A minibinder for clathrin heavy chain from Kingdonia uniflora

The target, clathrin heavy chain or a portion of it, had this sequence: MQNCKLIDLVVSSTTLAESKSRGQVVAAFKGFMAPDLPHKLIELLEKIVFQNPTFSGSFDLETLLLVTTFKVDVSRVMDYINRLDNFDGSDFGEIAVKAQLYEEALAVFKKFNLNVQAVNVLLYNIQSIKRVVKFAFLVEEDAVWSLLANAQHEAGMVDDAIELFMRLKPA

The starting minibinder, 78 residues long, had this one: SKEALILALQIELASRYLEYMERGRGNRPVRRGILFAFHDYLDEFLEAAADPEEATEEGLREVIRKFDEAVAEIAREN

A model of the two together, with the target as the first chain:
Amino acid sequence: MQNCKLIDLVVSSTTLAESKSRGQVVAAFKGFMAPDLPHKLIELLEKIVFQNPTFSGSFDLETLLLVTTFKVDVSRVMDYINRLDNFDGSDFGEIAVKAQLYEEALAVFKKFNLNVQAVNVLLYNIQSIKRVVKFAFLVEEDAVWSLLANAQHEAGMVDDAIELFMRLKPA
Amino acid sequence: SKEALILALQIELASRYLEYMERGRGNRPVRRGILFAFHDYLDEFLEAAADPEEATEEGLREVIRKFDEAVAEIAREN
Repeated sequence: MQNCKLIDLVVSSTTLAESKSRGQVVAAFKGFMAPDLPHKLIELLEKIVFQNPTFSGSFDLETLLLVTTFKVDVSRVMDYINRLDNFDGSDFGEIAVKAQLYEEALAVFKKFNLNVQAVNVLLYNIQSIKRVVKFAFLVEEDAVWSLLANAQHEAGMVDDAIELFMRLKPA
Repeated sequence: SKEALILALQIELASRYLEYMERGRGNRPVRRGILFAFHDYLDEFLEAAADPEEATEEGLREVIRKFDEAVAEIAREN
């Protein structure tokens, strides 16, 4: 893809190559010229990313859509996290944490199997050891068990922590 | 109109992001830096554009210039 891809997509949408595309082109221009302009950019990007086969799966366009959505319309963030696959989970999990969108961060970290980062959000941002327990039994990873056991120990849940340390040590 | 100007400058900012990401292909620290810089400067842009009566072309172009400078710094550090 060339460096001015968004502008090139807008310009190419103004061509008279297809009658169906002409209607979409007019709608895109009206969207850019109407009030509520930031949401119109998201609507254009959504069409490009999901409905244009030429640009399907583009990492750069998917990340542009997602990062723009974090700033413009938080209500769409979770939907795009679930529908997009071509973005960096560690980077966008961090972006979501910085935006204090902890459920969205958790969803990103789970989607990309960043399970330690998911547990850290549950422990320190969401602050729910109960949800860490549920998650730990789902993923069954030693690093997650260790984090849970340490968190239980710090919270004074001594019997629960001892049981988990026993699980990690022997076998 | 002012709204058309704001939209055109927002598209320019997004286009510069896409250009920089392509230039940084294969260099994850640079691409990561560009993403976080864009995240910050898009927020500043939208804040500067939130009140059309106070928004100015020069103020919005200044945000774009800051993004460009941030990317240049990222490239020097990596």

The site was mostly helical. The target offered a nonpolar stretch that included Leu37, Pro38, Leu41, Leu61, Leu64, Val67, Phe92 and Ile95, alongside the acids Asp60, Asp88, Asp91 and Glu94 and the basic Lys71. The binder laid its first two helices against this surface. Every structure and outcome here was computed, and nothing was measured in an assay.

1. On a quick pass, F36A seemed to hurt predicted binding relative to the starting design, our first running best. Phe36, on the binder's second helix, had rested against the target's Asp91, Glu94 and Ile95. With alanine there, the model could not place the binder reliably. A methyl group presumably covered too little of the surface that the ring had shielded, and we kept Phe36.

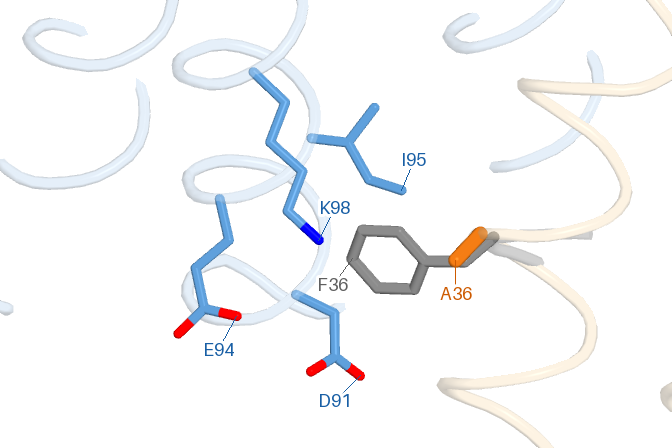
F36A beside the target's Asp91, Glu94, Ile95 and Lys98, with the old side chain in gray, the new one in orange and target residues in blue. Throughout, dashed lines are the polar contacts of just the one model drawn; the text counts only contacts that most of the models share.

2. Given E3S, the model expected essentially unaltered binding. At the start of the binder's first helix, serine touched the target's Leu37 just as glutamate had, and some contacts shuffled elsewhere. The glutamate had formed no salt bridge, so its charge was probably dispensable. The running best stood.

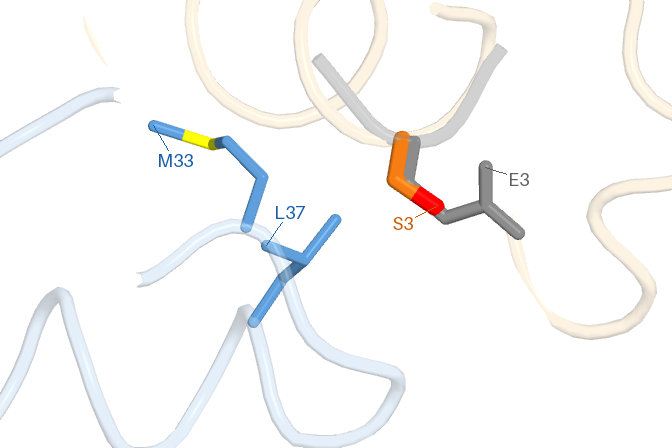
E3S, shown with the target's Met33 and Leu37.

3. R32N likely disfavored complex formation, according to the prediction. Arg32, on the binder's second helix, had lain against the target's Asp91 and formed salt bridges with both it and Glu94. The asparagine variant yielded no dependable pose. Being short and neutral, asparagine was presumably a poor partner for this acidic patch, and the arginine stayed.

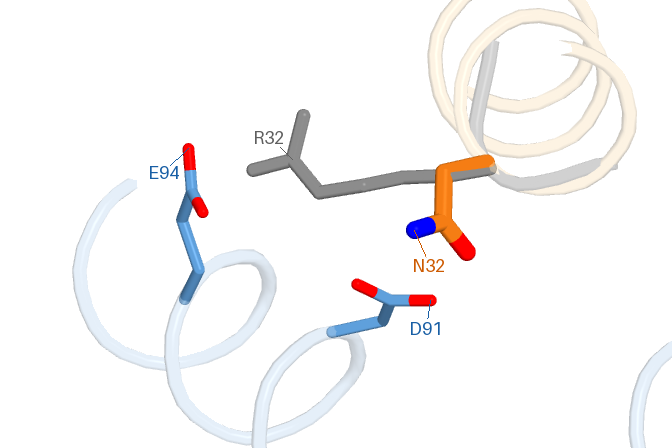
R32N near the target's Asp91 and Glu94, with the variant laid onto the earlier design's pose.

4. F38Y appeared beneficial to predicted binding. Phe38, on the binder's second helix, had sat against the target's Leu64 and Val67. Tyrosine kept that packing and added a hydrogen bond to the target's Thr68, a plausible source of the gain. Elsewhere, the binder's Leu35 traded the target's Val67 and Phe92 for Thr63, and the binder's Tyr17 lost its hydrogen bond to that threonine. This variant became the running best.

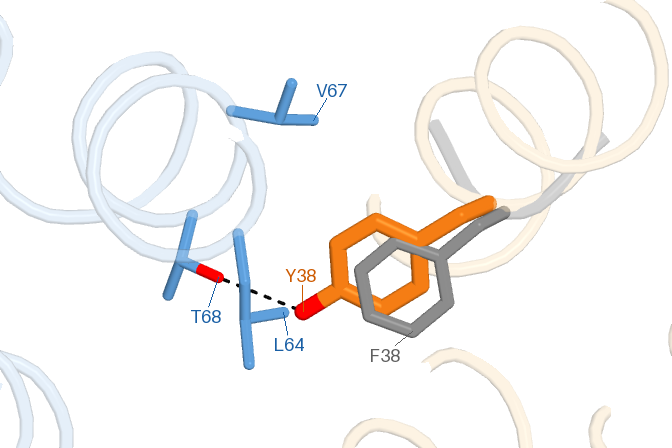
F38Y among the target's Leu64, Val67 and Thr68.

5. The modelled interface after R61H was plausibly as stable as before. Position 61 lay on the binder's third helix, where neither arginine nor histidine made lasting contact with the target. The binder's Phe36 slipped off the target's Asp91 at no evident cost, and the replacement was not carried forward.

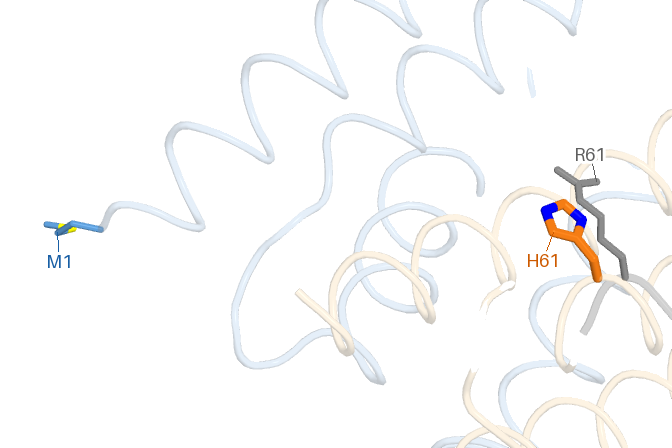
R61H, shown with the target's Met1.

6. A first look at Y38I suggested weaker predicted binding than the running best. The binder's Tyr38 had combined packing on the target's Leu64 and Val67 with a hydrogen bond to Thr68, whereas isoleucine left the model without a trustworthy pose. Since phenylalanine had also been accommodated here, the missing hydroxyl was probably only part of the story: a short, branched side chain could not stand in for a flat ring. We kept tyrosine.

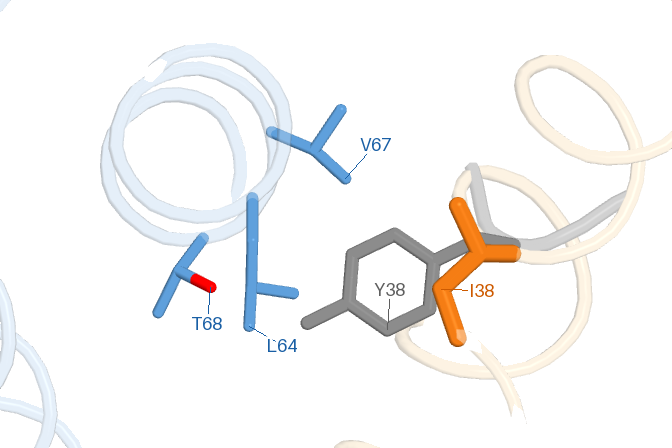
Y38I, shown with the target's Leu64, Val67 and Thr68.

7. Given Y38R, the model expected diminished binding. Arginine preserved the hydrogen bond to the target's Thr68 but gave up the packing on Leu64 and Val67, and the binder's neighboring His39 also let go of Val67. Together, the variants at this position suggested that the ring did the basic work and that the hydrogen bond was a bonus. Tyrosine again stayed.

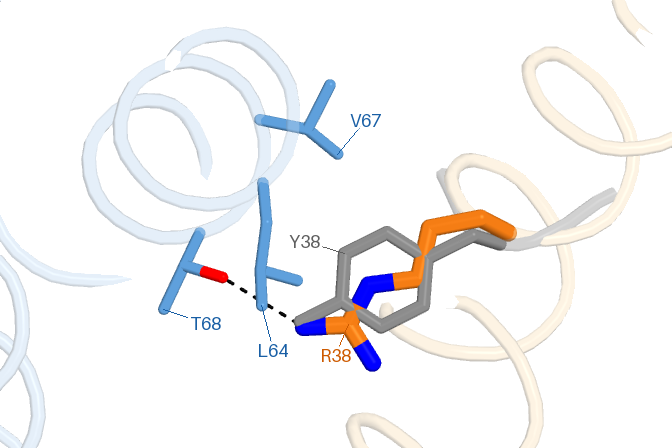
Y38R, shown with the target's Leu64, Val67 and Thr68.

8. Q10L was predicted to favor complex formation. Gln10, on the binder's first helix, had touched the target's Leu41, and leucine reached both Leu41 and Pro38. Exchanging a polar amide for a hydrocarbon probably suited these nonpolar neighbors. The binder's Ile11 also picked up the target's Ile7, while the binder's Leu35 regained the target's Val67 and Phe92. The running best now carried Q10L+F38Y.

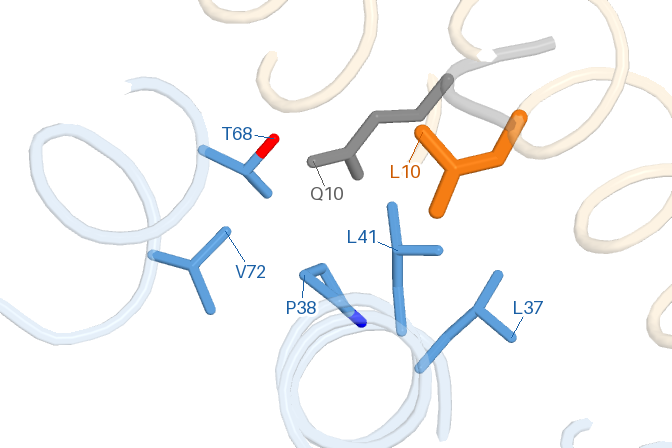
Q10L, shown with the target's Leu37, Pro38, Leu41, Thr68 and Val72.

9. L18N appeared severely detrimental to predicted binding. Leu18, further along the binder's first helix, had nestled against the target's Asp60, Leu61 and Leu64. With asparagine, no convincing arrangement of the complex emerged. The two side chains are of roughly similar size, so the likely trouble was putting a polar amide against the target's leucines. We retained Leu18.

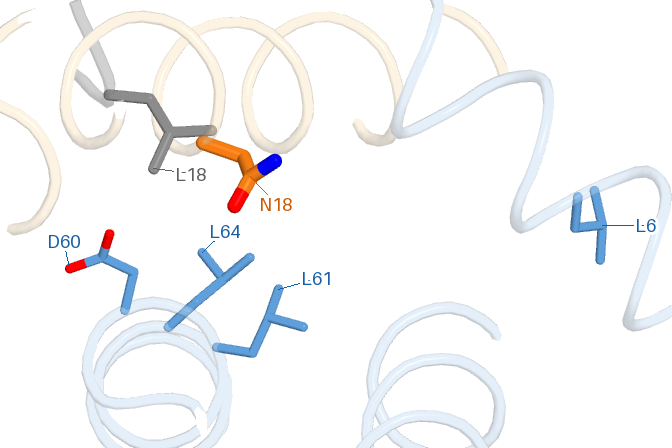
L18N, shown with the target's Leu6, Asp60, Leu61 and Leu64.

10. The computed interface after I11V was plausibly less stable. Ile11, on the binder's first helix, had touched the target's Leu6 and Ile7, but valine, one carbon smaller, reached only Leu6. That shorter reach may have explained the loss, and isoleucine remained in the running best.

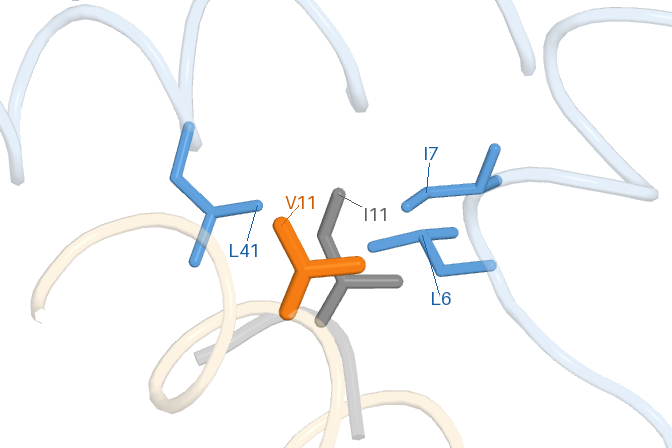
I11V, shown with the target's Leu6, Ile7 and Leu41.

11. At a glance, L18V seemed to hurt predicted binding badly. Valine only grazed the target's Asp60, Leu61 and Leu64, where leucine had packed, and the binder's Ile11 lost the target's Ile7. Read alongside the asparagine round, this suggested that position 18 needed both nonpolar character and leucine's reach. We discarded the replacement.

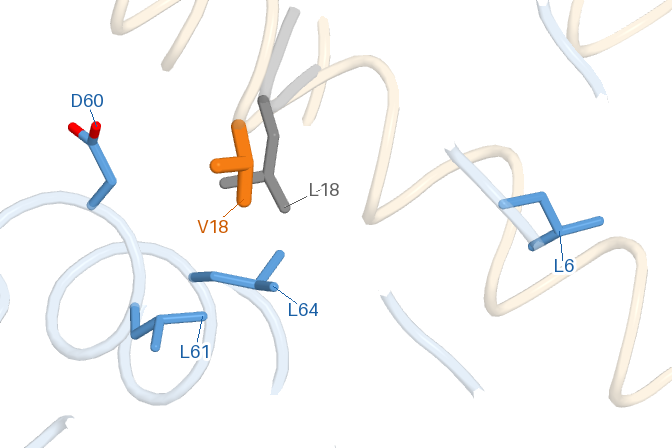
L18V, shown with the target's Leu6, Asp60, Leu61 and Leu64.

12. Given A8I, the model expected greatly diminished binding. Neither side chain at this spot on the binder's first helix made a persistent target contact, so direct contacts did not explain the drop. Elsewhere, the binder's Ile11 and Leu35 lost the target's Ile7 and Phe92, respectively, while its His39 gained a hydrogen bond to the target's Lys71. The added bulk may have disturbed the binder's own helices. Alanine stayed.

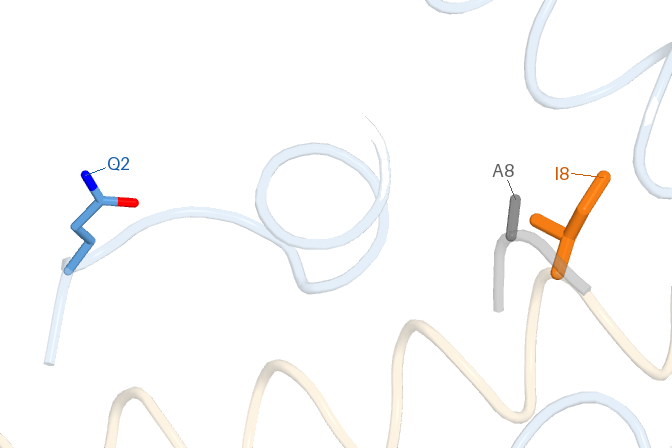
A8I, shown with the target's Gln2.

13. A14V was predicted to disfavor complex formation strongly. Ala14, in the middle of the binder's first helix, had touched the target's Leu64, and so did valine. The only contact lost was between the binder's Ile11 and the target's Ile7, which hardly accounted for so large an effect. One possibility was that a branched side chain crowded a close approach between helices. We kept the alanine.

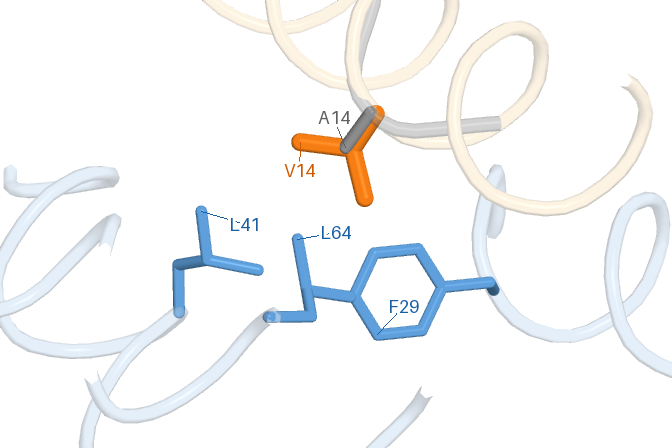
A14V near the target's Phe29, Leu41 and Leu64, with the old binder laid onto the new pose.

14. F36M appeared highly detrimental to predicted binding. On the binder's second helix, methionine still met the target's Asp91 and Ile95 but missed Glu94, which phenylalanine had covered. With both alanine and methionine faring worse, the position seemed to call for a broad, rigid ring. The running best was unchanged.

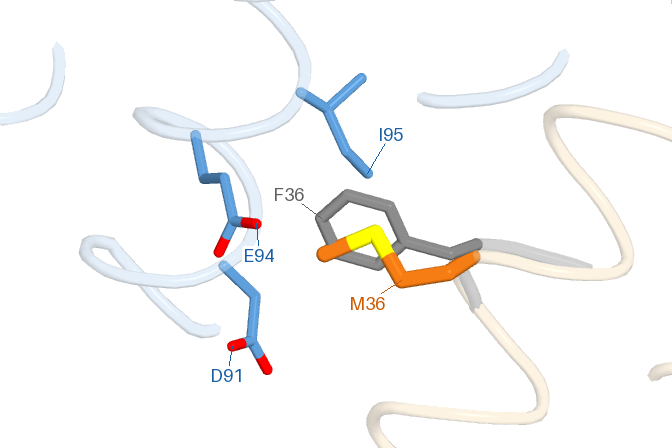
F36M against the target's Asp91, Glu94 and Ile95.

15. The modelled interface after L42Y was plausibly less stable. Leu42, on the binder's second helix, had packed against the target's Thr68 and Lys71. Tyrosine held on to Thr68 and hydrogen-bonded to its backbone, and the binder's Tyr17 gained a bond to the backbone of the target's Asp60. However, the binder's positions 42 and 39 both lost packing on the target's Lys71, and its Leu35 lost the target's Val67 and Phe92. The larger ring apparently cost more in fit than the hydrogen bonds repaid, so leucine stayed.

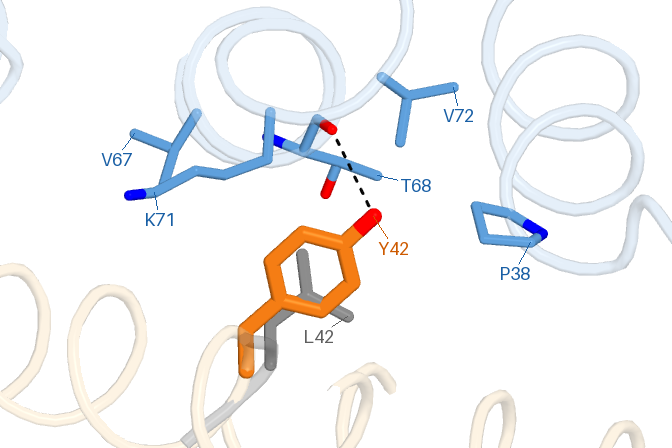
L42Y, shown with the target's Pro38, Val67, Thr68, Lys71 and Val72.

16. On first inspection, Y17F seemed to help predicted binding greatly. On the binder's first helix, both rings lay against the target's Leu64. No contact was gained; indeed, the binder's Ile11 lost the target's Ile7, and the binder's Ser15 lost a hydrogen bond to the backbone of the target's Leu6. The contacts therefore did not explain the gain. Tyr17 had lacked a steady hydrogen bond to the target since round 4, so removing its hydroxyl may have spared the cost of burying an unpaired polar group. The running best became Q10L+Y17F+F38Y.

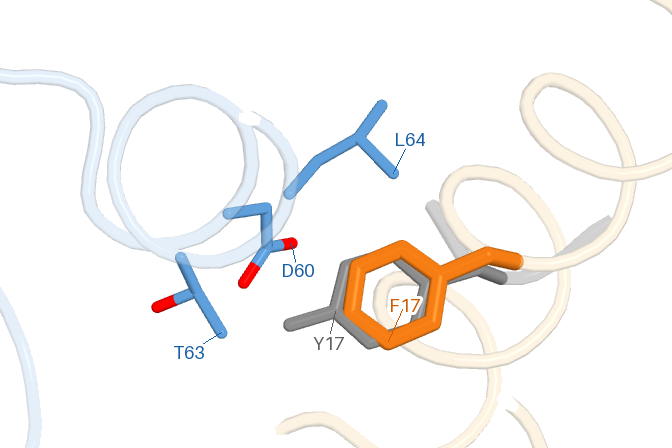
Y17F, shown with the target's Asp60, Thr63 and Leu64.

17. Given E12Q, the model expected much the same binding. Glu12, on the binder's first helix, had only brushed the target's Asn3, and glutamine settled against it more fully. This contact with a target loop apparently counted for little, and the replacement was not adopted.

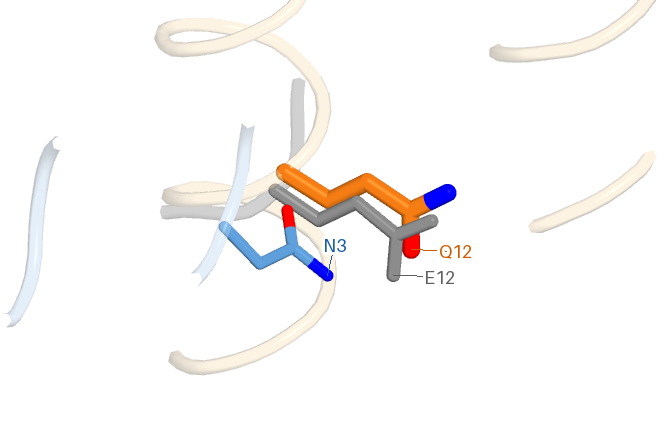
E12Q beside the target's Asn3.

18. P29S likely left complex formation unaffected, by the model's estimate. Neither proline nor serine, early in the binder's second helix, engaged the target consistently. The binder's Arg31 gained packing on the target's Phe59, while its His39 lost the target's Ile95, with no clear net effect. We kept the running best.

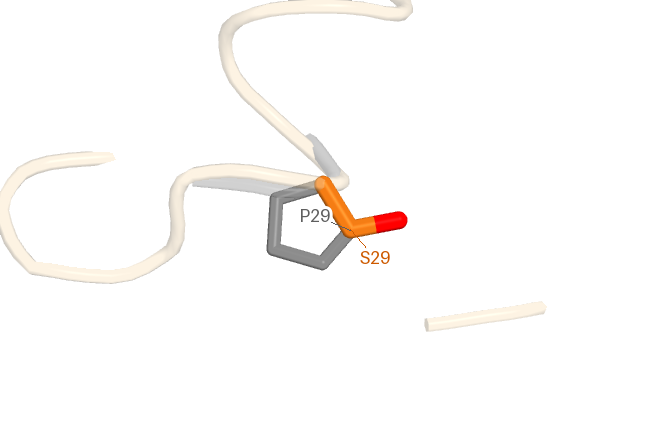
A close-up of P29S, with no target residue near enough to be drawn.

The best design overall came from round 16 and carried Q10L+Y17F+F38Y. It was predicted to bind far better than the starting design, and its interface was modelled with confidence.

Its sequence was: SKEALILALLIELASRFLEYMERGRGNRPVRRGILFAYHDYLDEFLEAAADPEEATEEGLREVIRKFDEAVAEIAREN

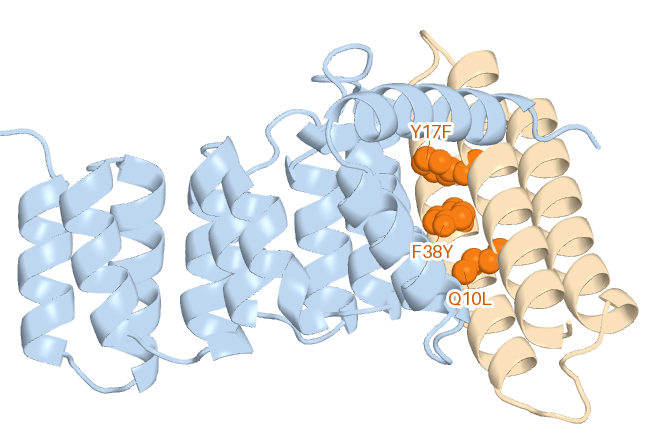
The whole final complex, with the target in pale blue, the binder in pale orange and the side chains that differ from the start as orange spheres.

So what did this target want? On the binder's first helix, the predictions favored a closely fitted nonpolar face: leucine at 10 against the target's Pro38 and Leu41, isoleucine at 11 by its Leu6, and a small alanine at 14, phenylalanine at 17 and leucine at 18 around its Leu64. Alanine was also preferred at binder position 8, despite making no steady contact.

On the second helix, they favored arginine at 32 for the target's Asp91 and Glu94, phenylalanine at 36 over its Ile95, tyrosine at 38 to cover its Leu64 and Val67 while bonding to Thr68, and leucine at 42 beside its Lys71. The binder's Arg28 and Arg31 supplied further salt bridges, and its Leu35 and His39 further packing, though none of these was varied. Binder positions 3, 12, 29 and 61 tolerated the replacements tried.

The predictions argued against valine at binder positions 11, 14 and 18, asparagine at 18 and 32, extra bulk at 8, and giving up the rings at 36 and 38. They favored a new hydrogen bond where the surrounding packing largely survived, as with tyrosine at 38, but not with tyrosine at 42, which loosened the fit along the helix.